User: A tryptophan on one helix stands out at this site on START domain-containing protein 1, from Tetrapoda. Here are the sequences.

Target: MKYSITELFYAKQGDAALQRALGILQQQDGWQTEIQKENGDWVLSKAFPTIGKVFRAEAILDYTVDALYHQLFEKLEQMADWNPTISKVEILQRIGKHTLVTCEVTAQTSTKLIGQRDFVSVRHCWRQGSAIYLVGTATHSDLMPPRSGLVRAEAGLTCIVLRPFESDSKKTHLTWILNMDLKVPA

Starting minibinder: MTREERRERRRRKRLILLFLLLLVVFFFDDDVEKELEKNGDDDEEVKEYRELYKYYKKLFDDVENDDD

Here is the predicted structure of the unmutated complex.
Amino acid sequence: MKYSITELFYAKQGDAALQRALGILQQQDGWQTEIQKENGDWVLSKAFPTIGKVFRAEAILDYTVDALYHQLFEKLEQMADWNPTISKVEILQRIGKHTLVTCEVTAQTSTKLIGQRDFVSVRHCWRQGSAIYLVGTATHSDLMPPRSGLVRAEAGLTCIVLRPFESDSKKTHLTWILNMDLKVPA
Amino acid sequence: MTREERRERRRRKRLILLFLLLLVVFFFDDDVEKELEKNGDDDEEVKEYRELYKYYKKLFDDVENDDD
């Protein structure tokens, strides 16, 4: 299959985001506990040179890996139906089977003191054995120029790792890393 | 409501709470707030950061306490 120049750009951007996420995920030392919930959910953080602080969440979820993959990647545009922080997710482009260009709009806050943001992202998935990696990073698309009424924001690197839970393959061990680069224009 | 529908609501609630927990931790973080103050000279950005914490914390609490 031939990709256009812009499709190749997004696919390469997604792969580069994956490589950065793998580098972060391989780090075993220096993670500090931010919070540990009674249900076993755990949030850690670690400061990295140049990219800043990365937050890492760990959880065991009562979904199979494939069920989560469908909700978090294949049916990503349905996220607003269940995620109260999001008012809309739109798929701008589908590039092969593993790369999406998306736009997400935040929900209106109850106080209305904070304007809604939108984010244009590349999303990319990769399977390694029984695990699935879902990465995301900010990008630009002519299909969604900045719009009045919304503040165009840029998310940092994200990655969700989905692994079968070793004690029960009907459950998933989810790892979620998030780096929000606050140096970009809001 | 069937047993399967109740199970789906509970596991969906669990996924929502995980996403909100990460946001709450992020917007409560002193190091992130300091970096915002250092790189943004505008008090409005710091105010928005603090308001987002309040919003996500309340949302987390509301979802966590919702038995429906």

Model: That is target W82. The binder's first helix runs past it and along the target's strands, while its third helix meets nearby loops. Every structure and outcome here is computed, with no experimental confirmation. Substitutions always refer to the binder, and each design is compared with the baseline, the best so far.

User: Is R11V/R14M/L52E/L59A expected to keep, gain or lose binding?

Model: It is likely to lose binding. Binder positions 11 and 14 give up hydrogen bonds to the target backbone, and M14 cannot keep the salt bridge to target D41. The alanine no longer reaches target P84. A new salt bridge from binder E52 to target R117 apparently cannot compensate.

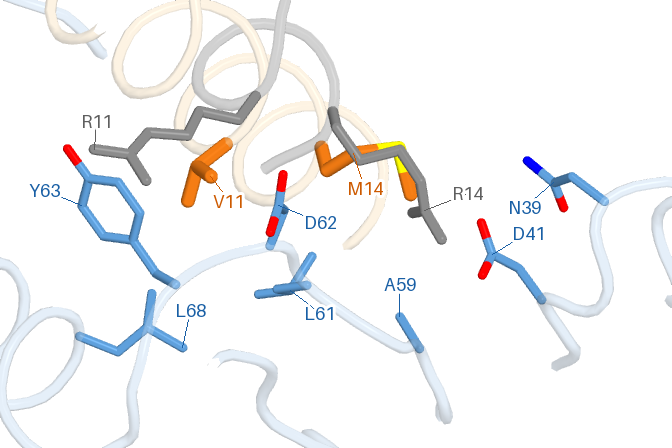
R14M and R11V near target D41, D62 and Y63, with old side chains gray, new ones orange and target residues blue. Dashes in these pictures mark polar contacts in a single prediction; only those that persist from model to model count as bonds in the text.

User: Is binding lost with R12Y/R14L/F19Y?

Model: Yes, predicted binding declines sharply. Binder Y12 still touches target Q71 and W82, but Y19 shifts away from W82. Leucine at 14 cannot pair with target D41 or bond to the I60 backbone, a plausible cost shared with the previous design.

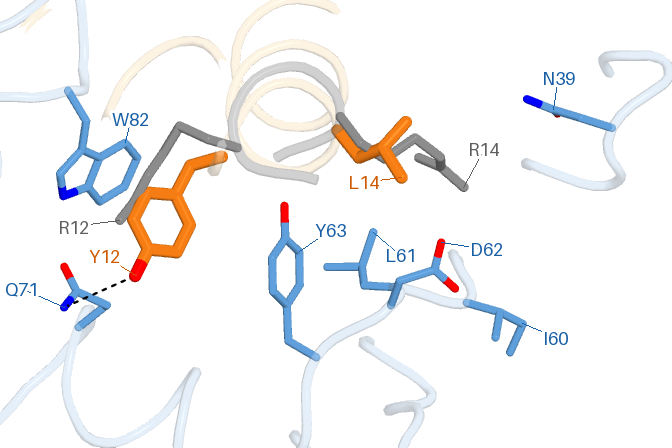
R12Y and R14L near target I60, Y63, Q71 and W82.

User: What happens to affinity with R11K/L18I/K47R/E48A?

Model: Predicted affinity rises, and this becomes the baseline. Binder I18 adds target D41 and A57 to the leucine's contact with A59, so its branched shape may suit the strands. Binder A48 trades a salt bridge with target R117 for packing against I114. K11 drops a backbone hydrogen bond, and R47 makes no steady contact. No single substitution can take the credit.

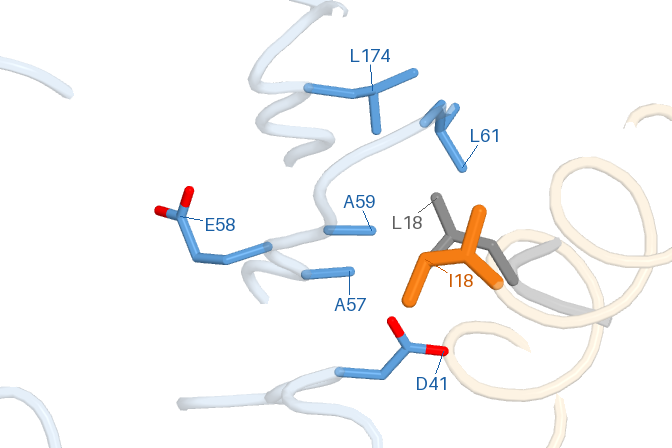
L18I near target D41, A57 and A59.

User: True or false: R14Y/F26Q/D31A/Y55M binds less tightly than the baseline.

Model: True, far less tightly by prediction, and no reliable pose emerges. The substitutions remove salt bridges to target D41 and K53, put a polar glutamine where binder F26 meets target F55, L178 and M180, and take away the ring against target T109. Any of these could matter.

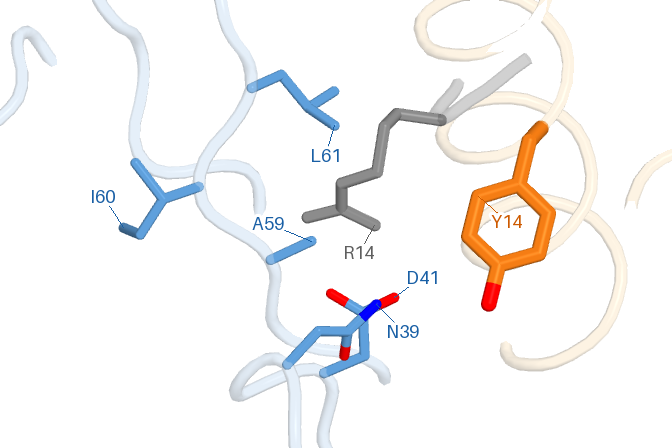
R14Y, overlaid on the baseline pose, near target D41 and I60.

User: Evaluate K11R/L22I/R47K against the baseline.

Model: It probably matches the baseline. Binder R11 regains its hydrogen bond to the backbone of target D62, while I22 keeps target F55, A57 and W176 but loses L178. Positions 11 and 47 seem to accept either basic residue.

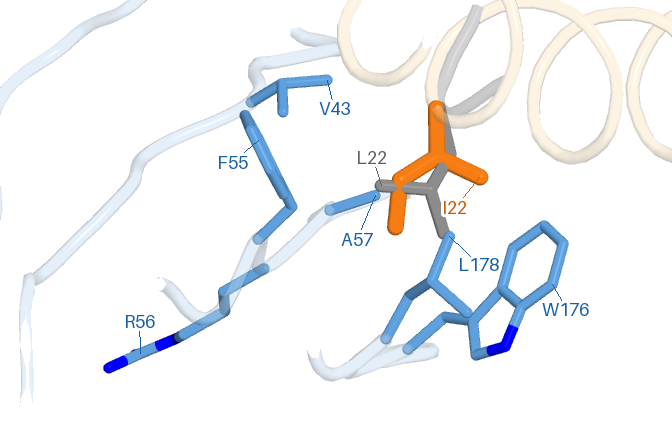
L22I near target F55, A57, W176 and L178.

User: Where does L23W/F26Y/Y56S stand?

Model: Far behind the baseline in predicted binding. The tryptophan finds no steady partner, and the serine loses the tyrosine's contact with target T85. Binder Y26 loses target L178, perhaps because a hydroxyl suits this nonpolar patch poorly.

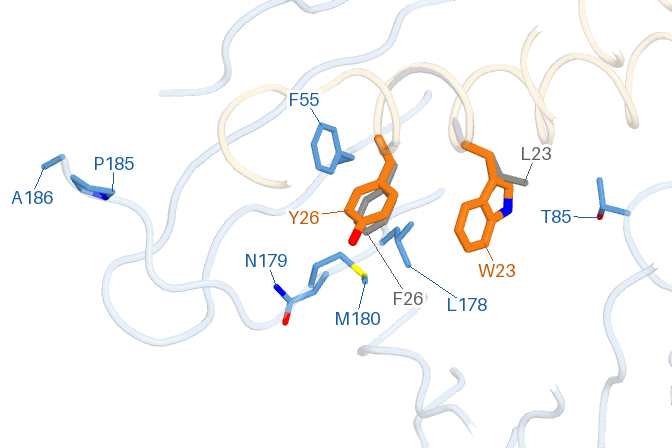
F26Y and L23W near target F55, T85, L178 and M180.

User: Should E8W/F26M/D29F/R47Y keep, gain or lose binding?

Model: It is likely to lose binding. Binder W8 packs against target Y63 and Q71, and Y47 reaches target L113. However, M26 loses target L178, and F29 gives up both the salt bridge to target K53 and contact with F55. The added rings apparently do not repay those losses.

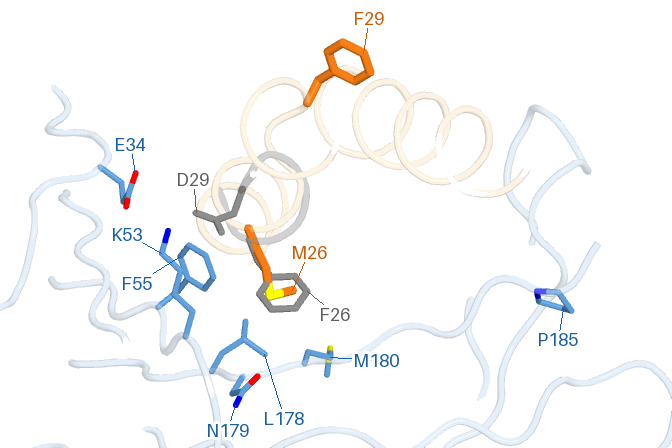
F26M and D29F near target K53, F55 and L178.

User: Does K11R/F19G/L21S cost any binding?

Model: No, predicted binding is preserved. Binder R11 stays against target Y63, but G19 only grazes target W176, and S21 loses target I35 and K37. The contacts do not explain why shedding so much packing is tolerated.

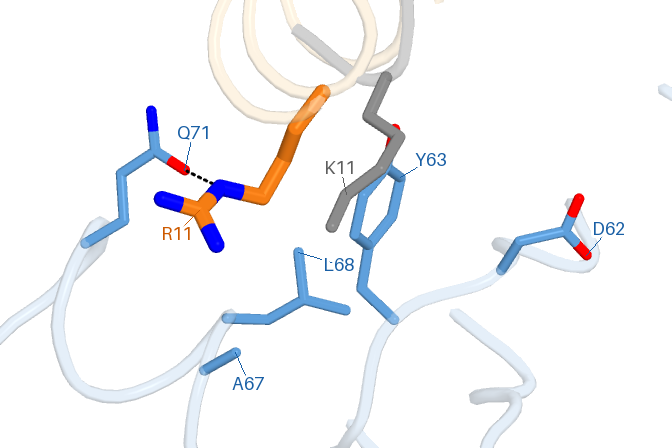
K11R near target D62 and Y63.

User: How does affinity respond to L23I/E35D/E64S?

Model: Predicted affinity falls. The serine loses a salt bridge to target K37, and the isoleucine loses the leucine's faint contacts with target T85 and L178. Binder position 35 remains marginal. These small changes leave the cause uncertain.

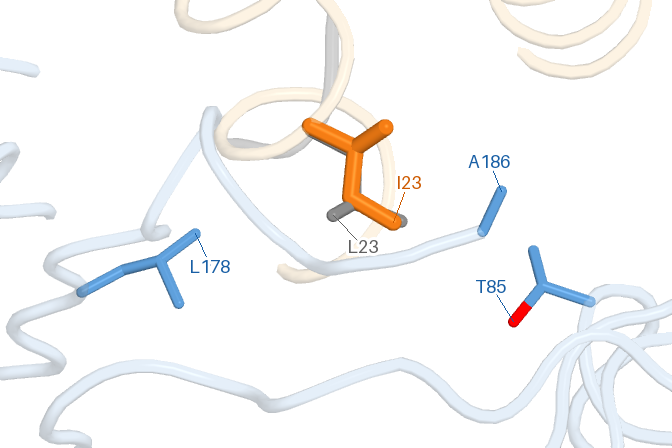
L23I near target T85, L178 and A186.

User: True or false: R12L/V25K/L36I/Y56L binds less tightly.

Model: True, the predicted loss is large, with no dependable pose. Leucine cannot make binder R12's side-chain hydrogen bonds around target Y63 and Q71. Lysine brings a charge to where binder V25 meets target V43 and F55, and the ring against target T85 goes too. Each is a plausible cost.

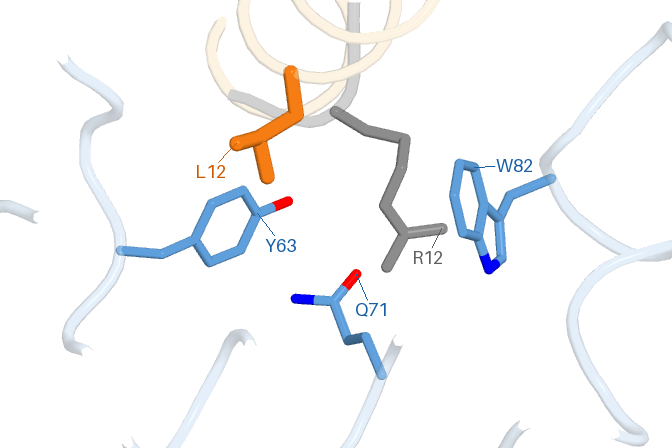
R12L, overlaid on the baseline pose, near target Y63, Q71 and W82.

User: How does L23F/E35A/E51D compare with the baseline?

Model: It probably underperforms by a wide margin. Yet binder F23 gains packing against target W176 and L178, A35 meets target V184, and D51 hydrogen-bonds to target T109 and T111, though it leaves I114. The contacts offer no clear reason for so large a drop.

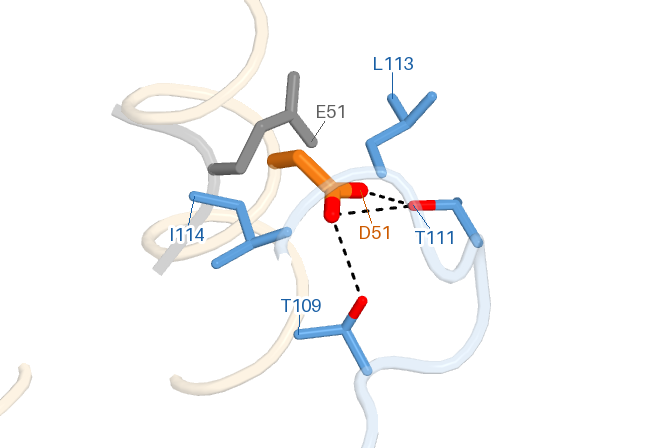
E51D near target T109, T111 and I114.

User: Where does L22G/F28R/Y55F rank?

Model: Ahead in predicted binding, so it becomes the baseline. Binder R28 hydrogen-bonds to the backbone of target E34, where phenylalanine had no steady contact. Binder F55 adds target A107 to T109. Glycine gives up most packing at 22, while binder F19 shifts toward target L72 and I160. The smaller residue may let the helix settle differently, but the three effects cannot be separated.

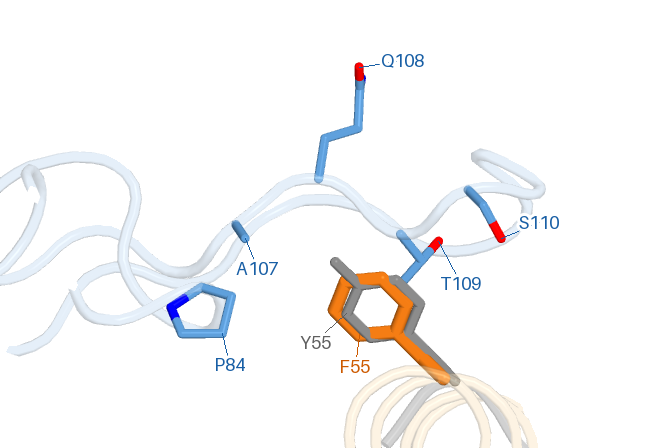
Y55F near target A107 and T109.

User: Is I18Y/F19I/D29I/F55A expected to keep, gain or lose binding?

Model: It is likely to lose a great deal, and its placement is uncertain. Tyrosine may be too bulky against target A57 and A59. The design also removes binder D29's salt bridge to target K53 and the rings facing target W176 and T109.

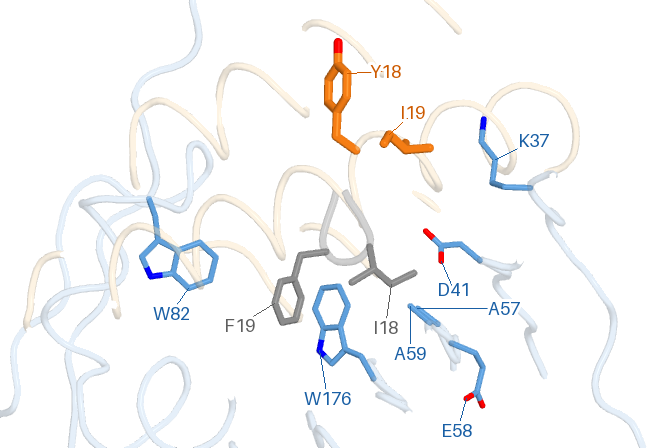
I18Y and F19I, overlaid on the baseline pose, near target A57, A59 and W176.

User: Is binding lost with L17H/V32I/D43P?

Model: No, it is predicted to be preserved. Binder I32 meets target F55 and M180 just as valine does, and position 43 stays off the interface. Binder H17 adds a hydrogen bond to target D41 without evident net benefit, so the baseline stays.

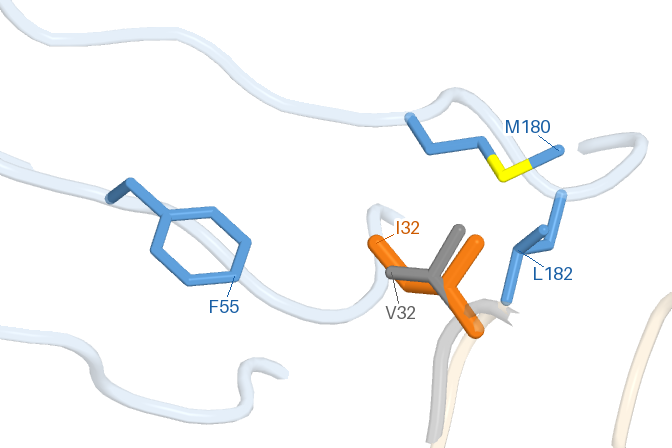
V32I near target F55 and M180.

User: What does L15F/L20R/G22F do to affinity?

Model: Predicted affinity falls steeply, and no convincing pose remains. Binder L15 sits among target Y63, L68 and W82, and G22 lies over target A57 and W176, so rings may crowd either spot. The arginine adds charge near target P84.

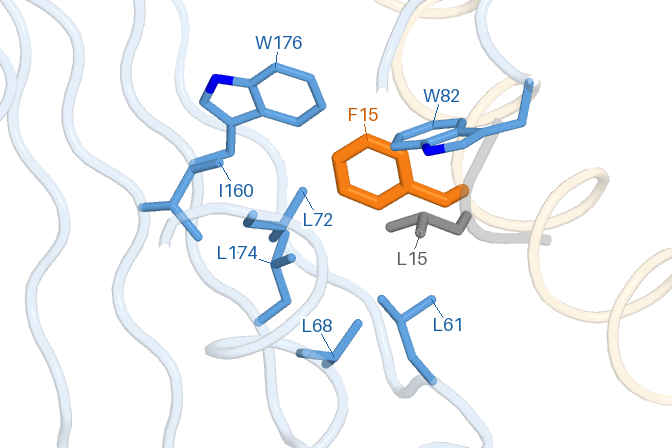
L15F near target L68, L72 and W82.

User: True or false: L20I/F26Y/L52I/L59P binds less tightly.

Model: True, much less tightly in the prediction, which settles on no clear pose. Proline may disrupt the binder's third helix where it meets target P84, and a hydroxyl again enters the patch around target L178. The isoleucines reshape side chains near target T85 and I114.

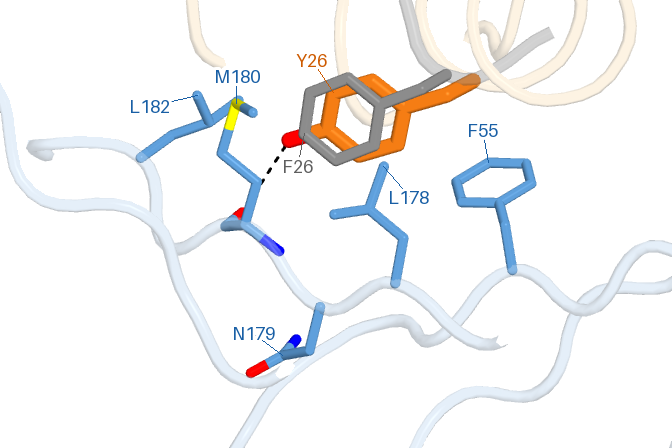
F26Y near target F55, L178 and M180.

User: Evaluate E8A/F26L/E44Y/E64W.

Model: It probably matches the baseline. Binder L26 keeps the phenylalanine's partners, including target L178, suggesting that a ring is unnecessary. W64 swaps the salt bridge with target K37 for packing, Y44 reaches target I114, and A8 loses only a faint contact.

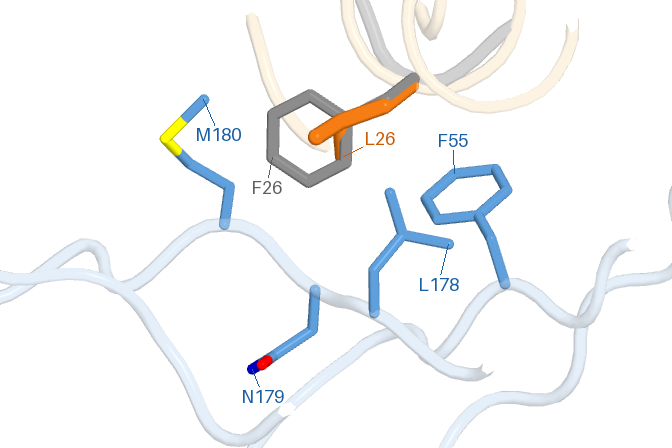
F26L near target F55, L178, N179 and M180.

User: Where does F19N/L21W/L36Q/F60E stand?

Model: Far behind in predicted binding. Binder N19 trades packing against target L72, I160 and W176 for a hydrogen bond to T85. Q36 and E60 lose target M180 and K37, respectively. W21 adds target D41, while binder I18 loses most of its partners, perhaps displaced by the larger ring.

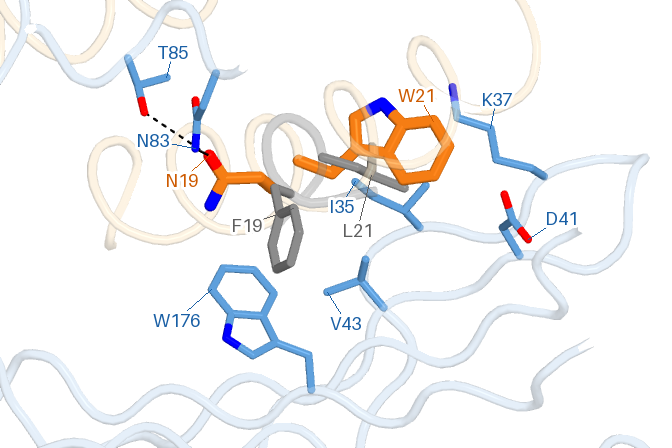
L21W and F19N near target K37, D41, T85 and W176.

User: Which design is best overall, and what does this target want?

Model: The best carries R11K/L18I/K47R/E48A plus L22G/F28R/Y55F. It has a confident modelled interface and is predicted to bind far better than the start.

Final binder: MTREERRERRKRKRLILIFLLGLVVFFRDDDVEKELEKNGDDDEEVRAYRELYKFYKKLFDDVENDDD

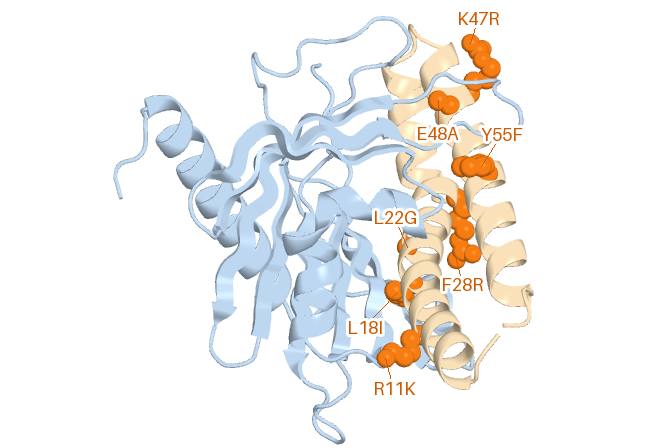
The final complex, with the target pale blue, the binder pale orange and side chains that differ from the start as orange spheres.

The predictions favor a first helix with a nonpolar middle and charged ends, although substitutions come in groups, so each preference is an inference. At one end, binder R12 bonds to target Y63 and Q71, and R14 pairs with target D41. At the other, binder R28 reaches the backbone of target E34, and D29 and D31 pair with target K53.

Between them, the predictions favor medium nonpolar residues at binder 15, 18, 23 and 25, and phenylalanine or leucine at 26 against target F55, L178 and M180. Position 22 accepts glycine, leucine or isoleucine. The third helix adds nonpolar contacts through A48, L52, F55, Y56 and L59, and the second through valine or isoleucine at 32.

The predictions discourage removing the charges at binder 12, 14, 29 and 31, adding bulk at 15, 18, 22 or 23, putting polar groups at 25 or 26, and placing proline at 59. Extra contacts alone do not reliably improve predicted binding.